Design review of a minibinder against a DUF1492 domain-containing protein

The target was a DUF1492 domain-containing protein, with this sequence, which may be one domain of it: MLNQEVEPIKEEGVKVTAKEYLLQIKEQKQNIRKQEEYIQRLRDSLTIAGISYDKERIQSSPDPDKFAKIFGQIDEEEQRLEDMKTRFVNTRVKIINQIHQLAEEKHQNVLYLVYVDDKTLKKASQEMCFSYEYVKELHGAALQAFDLMFPPQSA

The starting design was a minibinder of 68 residues: SKQYSPEERAKAMRYMYRRYVELTGDGEKFLRMPEAQREATAGLSENEQFLVFVEFYVQKVQLILAAQ

A model of the two together, with the target as the first chain:
Amino acid sequence: MLNQEVEPIKEEGVKVTAKEYLLQIKEQKQNIRKQEEYIQRLRDSLTIAGISYDKERIQSSPDPDKFAKIFGQIDEEEQRLEDMKTRFVNTRVKIINQIHQLAEEKHQNVLYLVYVDDKTLKKASQEMCFSYEYVKELHGAALQAFDLMFPPQSA
Amino acid sequence: SKQYSPEERAKAMRYMYRRYVELTGDGEKFLRMPEAQREATAGLSENEQFLVFVEFYVQKVQLILAAQ
């Protein structure tokens, strides 16, 4: 098995590469941010509805049904956001614990900086005081070590 | 007007509560608002009482936001 990066998805699609698995922290952070932005857009729609009342506002209230629907929708989306945040905390803790089980400290450090601290390889090389080229090689070796210790079906 | 299930009404009420606390810090005042509406809406259906409360709440929040 020379130079195989990623196992293909099997019949049920449960396998993931070490890199895809470790990217969960970044992906979950992005999803939380998108959910927060969506909730904000729902809240902003309530302000636009209020503005449509003319300059007098108090007598042209259009429809409490519109507010009631959006209030209920925001409640649902805020609950989903809290569930996403809980999953994120649990995933982050699990991944940090797995990284700390690697035998080589340099492998632990590069994976932590890149996948937990969300650093580029360039920034990681600066913090580790290694050349960028060496850190690129170190990162690839660290992913292989992670994959060996935590095979895809262990995800 | 639309009919809301008890679950749909509860979702809206939870959001209104959280938003009111966020804006004012006074959740007890929110919890007393339905009581303040009780006499004026006696004889209305639960759905109608809910919609009257939503309108009252929106007016209160609009006044709070205008004062900021």

All structures and outcomes here are computed predictions that have not been tested by experiment.

Trial 1 made the substitutions S1R, K11M and E22G in the starting design, the first reference. Predicted affinity for the target was sharply reduced. The binder's K11 and E22, both in helix 1, had formed salt bridges with the target's E76 and R43 respectively, while S1 had only grazed target D65. The variant could not be placed on the target with confidence. Removing both charge pairs was a plausible cause, but no single substitution could be blamed.

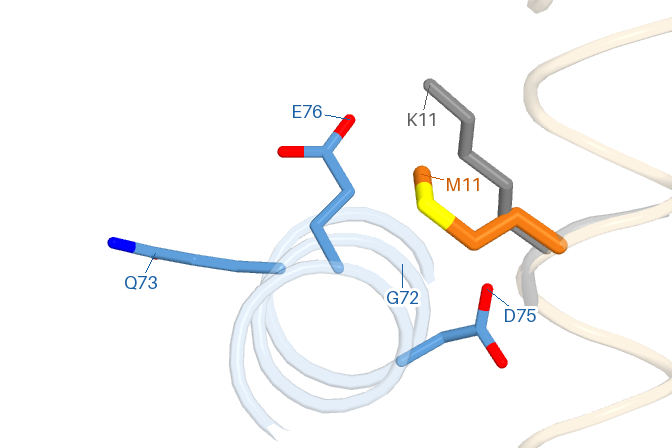
K11M laid onto the earlier design's pose, with the old side chain in gray, the new one in orange and target G72, Q73, D75 and E76 in blue. Dashes in these pictures mark polar contacts in a single prediction; the discussion ignores those that don't recur across predictions.

Trial 2 tested K11V alone, and under it the computed affinity moved far downward. The lysine had rested against the target's D75 and E76, a long, positive side chain beside an acidic patch. Valine left no reliable bound pose. It is short, uncharged and less suited to a helix, so reach, charge or helix stability could each have mattered.

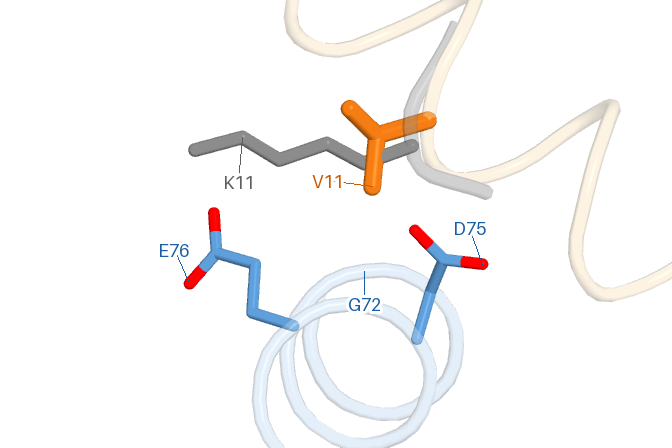
K11V beside target G72, D75 and E76.

With K2Y and E7S in place in trial 3, the binder was predicted to roughly match the reference, which was retained. The binder's K2 had made a backbone hydrogen bond to target D65, whereas Y2 only brushed that residue. Neither E7 nor S7 had a lasting contact with the target. The original side chains at these positions therefore seemed dispensable.

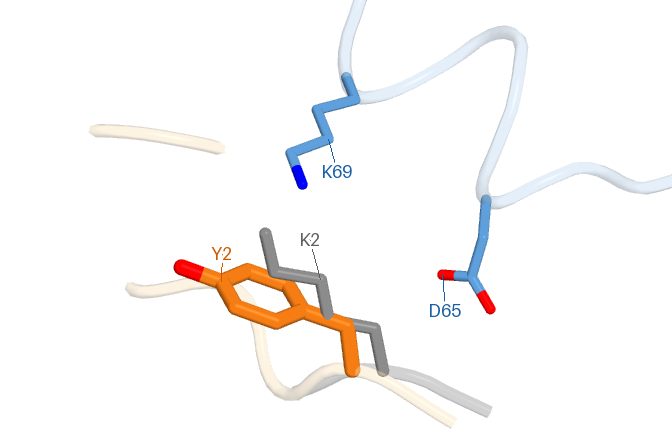
K2Y near target D65 and K69.

In trial 4, modelled affinity after M16K was greatly reduced. The binder's M16 had lain against the ring of target F71, and with lysine there the binder had no dependable placement. The two side chains are similar in length, so the likely problem was the cost of burying a charge at a hydrophobic contact.

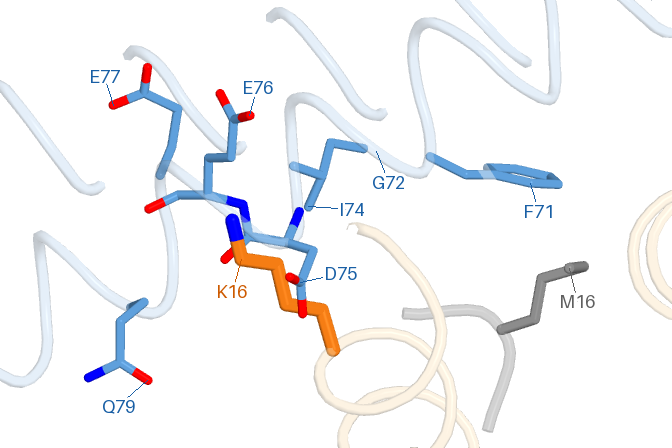
M16K laid onto the earlier design's pose, near target F71, G72, I74 and D75.

Under Y15V and L51Y in trial 5, predicted affinity fell steeply. The binder's Y15 had covered target F71 and I74, and L51 in helix 3 had met target P64 and D65. No trustworthy complex emerged. A branched valine might have unsettled helix 1, or a tyrosine might have crowded target P64, but the trial did not separate these possibilities.

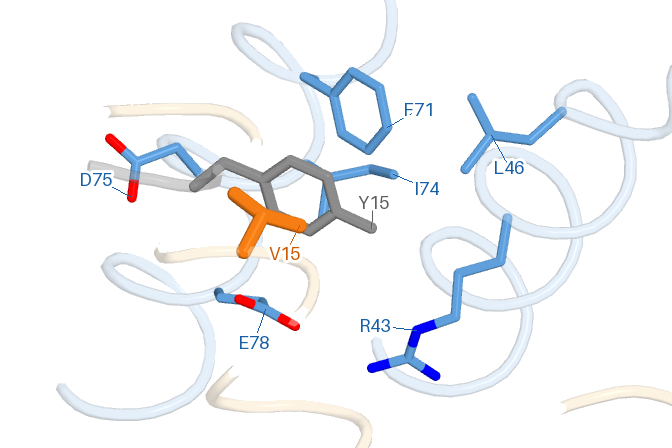
Y15V among target F71, I74, D75 and E78.

With K11M, A12K and E55T in trial 6, the binder was predicted to underperform the reference by a wide margin. Methionine could not keep the salt bridge from binder K11 to target E76. The other two positions had made only glancing contacts, A12 with target A68, F71 and G72, and E55 with target S61 and P64. The new pose was too uncertain to interpret. Replacing K11 had again accompanied a large loss, though a new charge near target F71 might also have contributed.

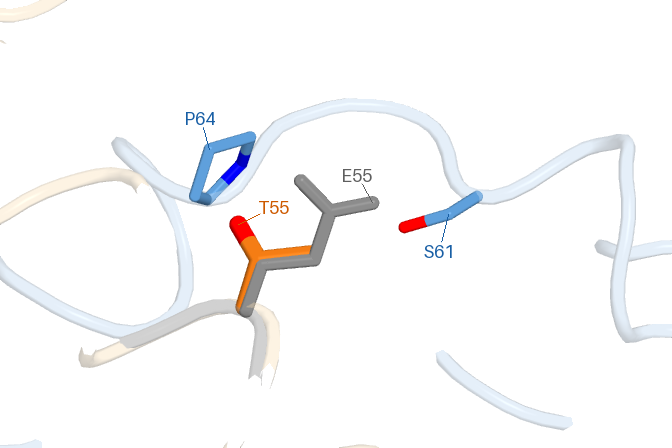
E55T laid onto the earlier design's pose, beside target S61 and P64.

Trial 7 combined V54N and V58T, after which expected affinity was much reduced. In the reference, V54 had touched target P64, and V58 had sat against target F67 and F71. The variant had no convincing bound pose. Both replacements added polarity with little change in size, which suggested that this face of helix 3 needed to stay hydrophobic at one or both positions.

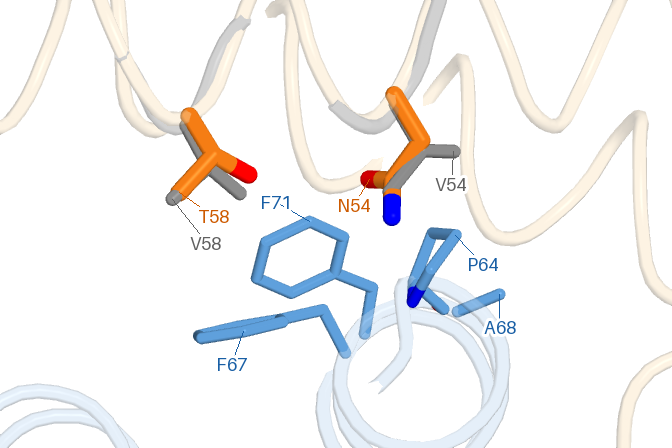
V54N and V58T laid onto the earlier design's pose, with target P64, F67, A68 and F71.

Under R14V and R19M in trial 8, computed affinity dropped a long way. The binder's V14 still touched target D75 but lacked the salt bridge that R14 had made with it. At position 19, methionine removed a positive charge close to target R43 and reached target F71, while binder E55 gained contact with target P64. Those changes looked favorable, so the lost salt bridge was the likelier cause, although R14V was not tested alone.

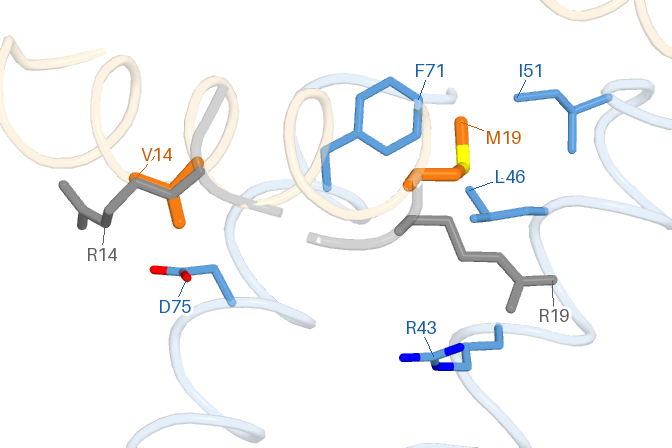
R14V and R19M with target R43, L46, F71 and D75.

With Y15A alone in trial 9, the binder was predicted to outbind the reference. Alanine kept the tyrosine's contacts with target F71 and I74 and added D75. The surrounding interface also shifted: binder A12 met target F71, binder R19 leaned against target R43, and binder V54 exchanged target P64 for F67. The binder's K11 and L51 lost their packing against target E76 and D65 respectively. The small side chain probably let helix 1 settle closer to the target helix. Y15A was carried forward in the new reference.

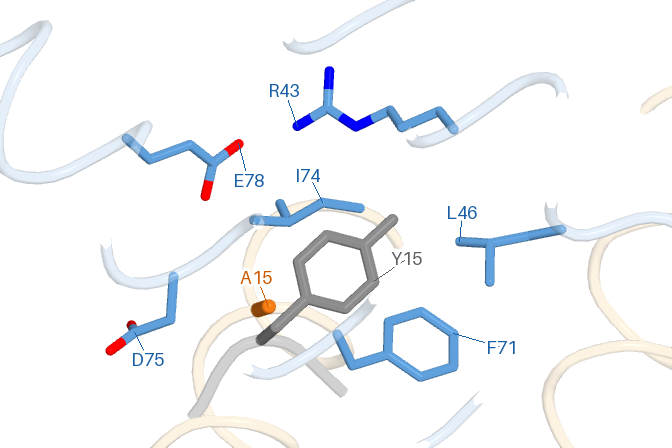
Y15A facing target F71, I74, D75 and E78.

In trial 10, predicted affinity after V54W was heavily reduced. The binder's V54 had been nestled against target F67 and F71, and the tryptophan variant could not be positioned reliably. Tryptophan is also hydrophobic, so the result pointed to a limit on size at this site.

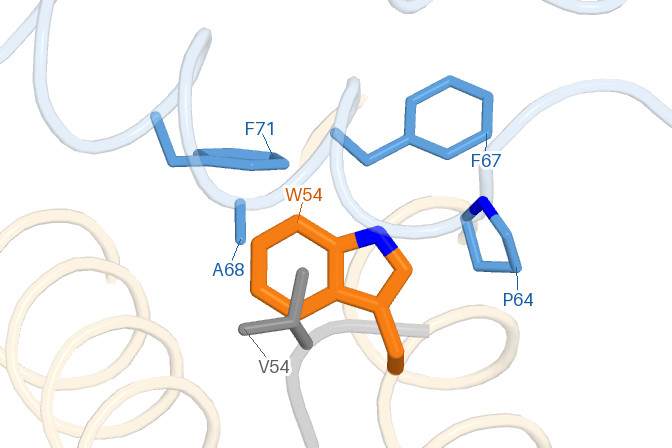
V54W beside target P64, F67, A68 and F71.

Under R19W and Q59A in trial 11, modelled affinity moved upward. The binder's R19 had pressed against the like-charged target R43. W19 kept that contact without the repulsion and extended to target L46 and F71. An indole ring suits such a site because it can lie against both an arginine and nonpolar side chains.

At position 59, alanine gave up the glutamine's contact with target I48, which binder V58 also lost. Binder Q62 moved its hydrogen bond from the backbone of target I48 to that of L46, and binder K11 regained its packing against target E76. The contacts made W19 the likelier source of the gain, without isolating it. Both substitutions entered the reference.

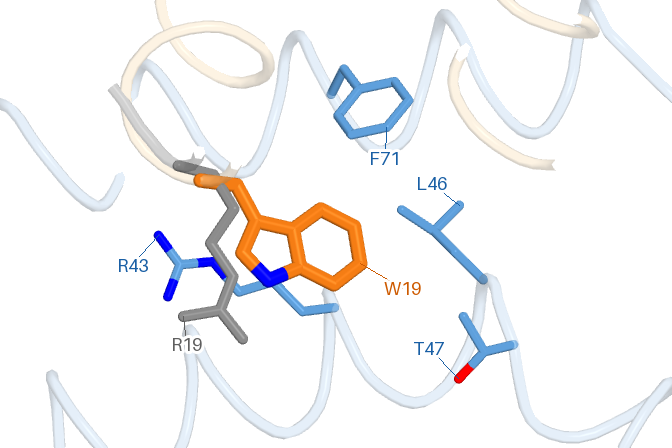
R19W with target R43, L46, T47 and F71.

With Q62N in trial 12, the binder appeared about level with the reference in predicted affinity. Glutamine had hydrogen-bonded to the backbone of target L46 and touched T47. The shorter asparagine did both and added a backbone hydrogen bond and packing at target I48. Elsewhere, binder Y4 lost its hydrogen bond to the backbone of target D65, and binder R18 lost its salt bridge with target E78. The gains and losses may have cancelled, and Q62 stayed.

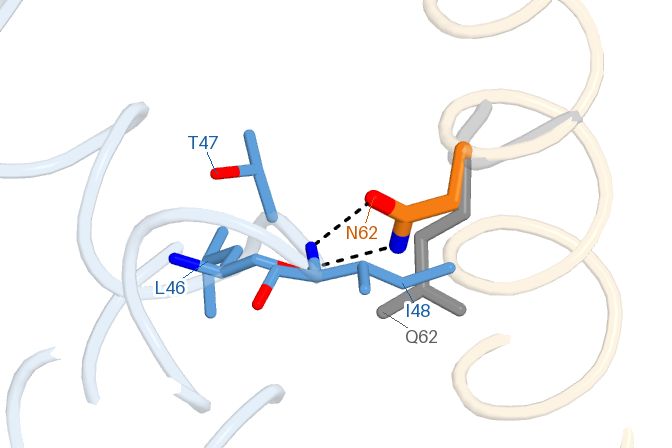
Q62N alongside target L46, T47 and I48.

Trial 13 restored two starting residues through A15Y and W19R, and computed affinity was sharply reduced. Y15 touched target F71 and I74 but not D75, and R19 traded the tryptophan's packing for a like charge near target R43. Binder V54 slipped from target F67 and F71 back to P64, and binder R18 no longer packed against target E78. Because A59 was still present, the trial supported positions 15 and 19 together as the main source of the earlier gains.

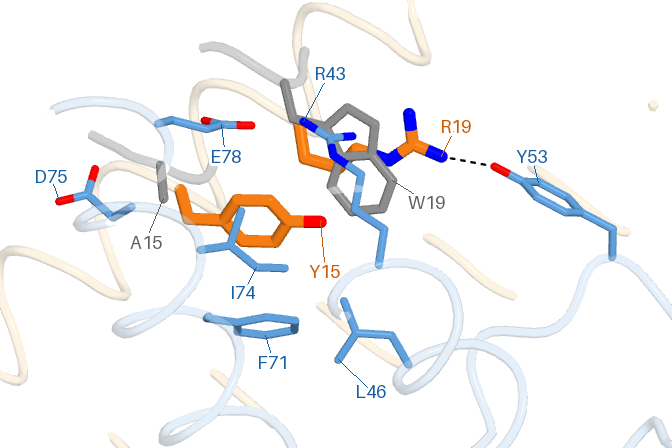
A15Y and W19R with target R43, L46, F71, I74 and D75.

Under A12D and E55W in trial 14, expected affinity moved far downward. The binder's A12 had rested on target F71, and E55 on target P62. The variant gave no credible pose from which to read new contacts. A carboxylate against the phenylalanine ring or a bulky indole against the target's loop could each have been responsible.

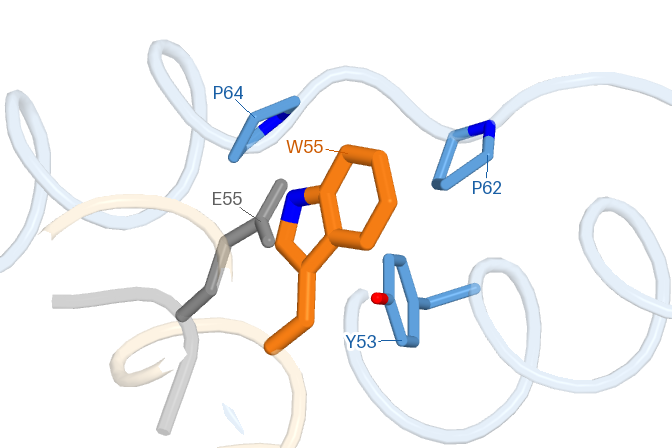
E55W near target Y53, P62 and P64.

With K2L, E55V and L65R in place in trial 15, the binder was predicted to bind more tightly than the reference. L2 kept the backbone hydrogen bond to target D65 and added packing against it. V55 touched both target P62 and P64, whose nonpolar rings suit a compact hydrophobic neighbor, where glutamate had packed only against P62. R65 formed a salt bridge with target D44, whereas leucine had scarcely reached target T47.

Binder V58 also gained contacts with target L46, T47 and I48. In exchange, binder Y4 and Q62 lost their hydrogen bonds to the backbones of target D65 and L46, and binder V54 lost contact with target A68. Each substitution offered a plausible benefit, so none could take sole credit. All three were carried forward.

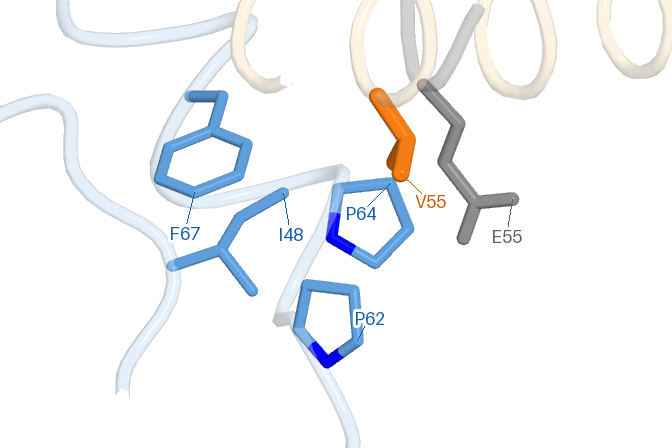
E55V among target I48, P62, P64 and F67.

In trial 16, predicted affinity after S1K, L2K and A12L was essentially unchanged. Like the serine before it, K1 only skimmed the target, and K2 kept just a faint contact with target D65 in place of the leucine's packing and backbone hydrogen bond. L12 spread across target A68, F71 and G72, where alanine had packed only against F71. However, binder Y4 lost its hydrogen bond to target D65, K11 its salt bridge with target E76, and A15 its contact with target F71. The larger side chain may simply have redistributed the contacts, and the reference was kept.

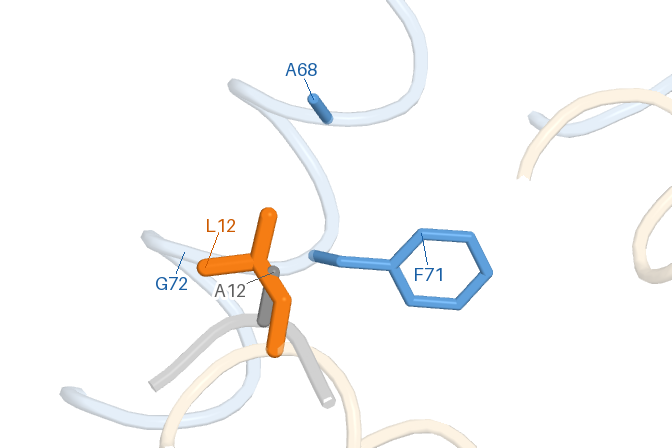
A12L facing target A68, F71 and G72.

Under L2K, A12L and L63Y in trial 17, modelled affinity hardly moved. K2 retained the backbone hydrogen bond to target D65 without the packing, and L12 again covered target A68, F71 and G72. Y63 touched only target Y53, where leucine had also met I51. Binder S1 gained a hydrogen bond to target D65, while the same Y4, K11 and A15 contacts disappeared as in trial 16. None of the substitutions was adopted. Both trials lost the salt bridge to target E76 at no clear net cost, so that bridge alone probably did not explain the importance of binder K11.

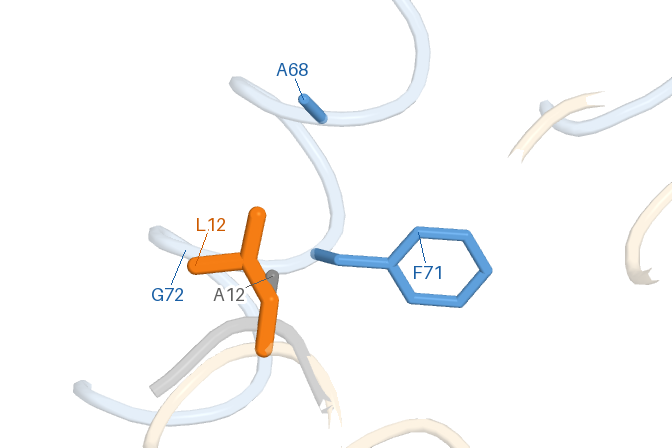
A12L shown with target A68, F71 and G72.

The best design overall came from trial 15 and carried K2L, Y15A, R19W, E55V, Q59A and L65R. It was predicted to bind far better than the starting design, and its interface was modelled with confidence. Its sequence was: SLQYSPEERAKAMRAMYRWYVELTGDGEKFLRMPEAQREATAGLSENEQFLVFVVFYVAKVQLIRAAQ

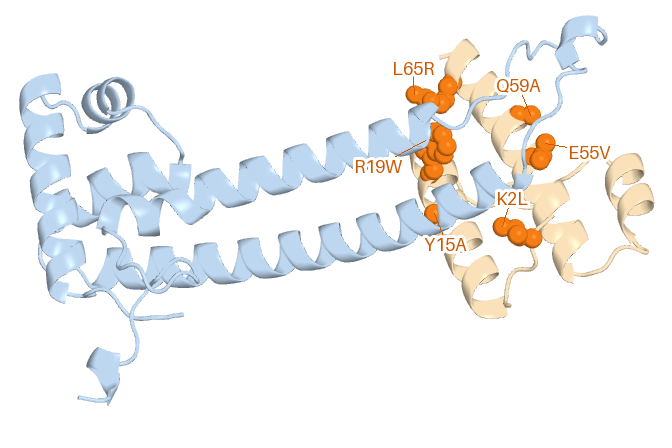
The whole final complex, with the target in pale blue, the binder in pale orange and the side chains that differ from the start as orange spheres.

The predictions favored a closely fitted hydrophobic center around target F71, supplied by binder A12, A15, M16 and W19 in helix 1 and V54, Y57 and V58 in helix 3. Size mattered within it: alanine did better than tyrosine at 15, valine did far better than tryptophan at 54, and position 19 had room for a large aromatic ring beside target R43. Further nonpolar packing came from binder F50 on target A68, L51 and V55 on the target's P62 to P64 stretch, and L63 on target I51 and Y53.

Around that center, the predictions favored complementary charges: binder K11, R14 and R18 facing target D75, E76 and E78, binder E22 facing target R43, and binder R65 facing target D44. Binder positions 2, 7, 62 and 63 tolerated the changes tried. The clearest things to avoid were valine in place of K11, a lysine at 16 and a bulky ring at 54. The combined substitutions also argued, less directly, against removing the charges at 14 and 22, placing a charge at 12 or an arginine at 19, adding large rings at 51 or 55, and making 54 and 58 polar.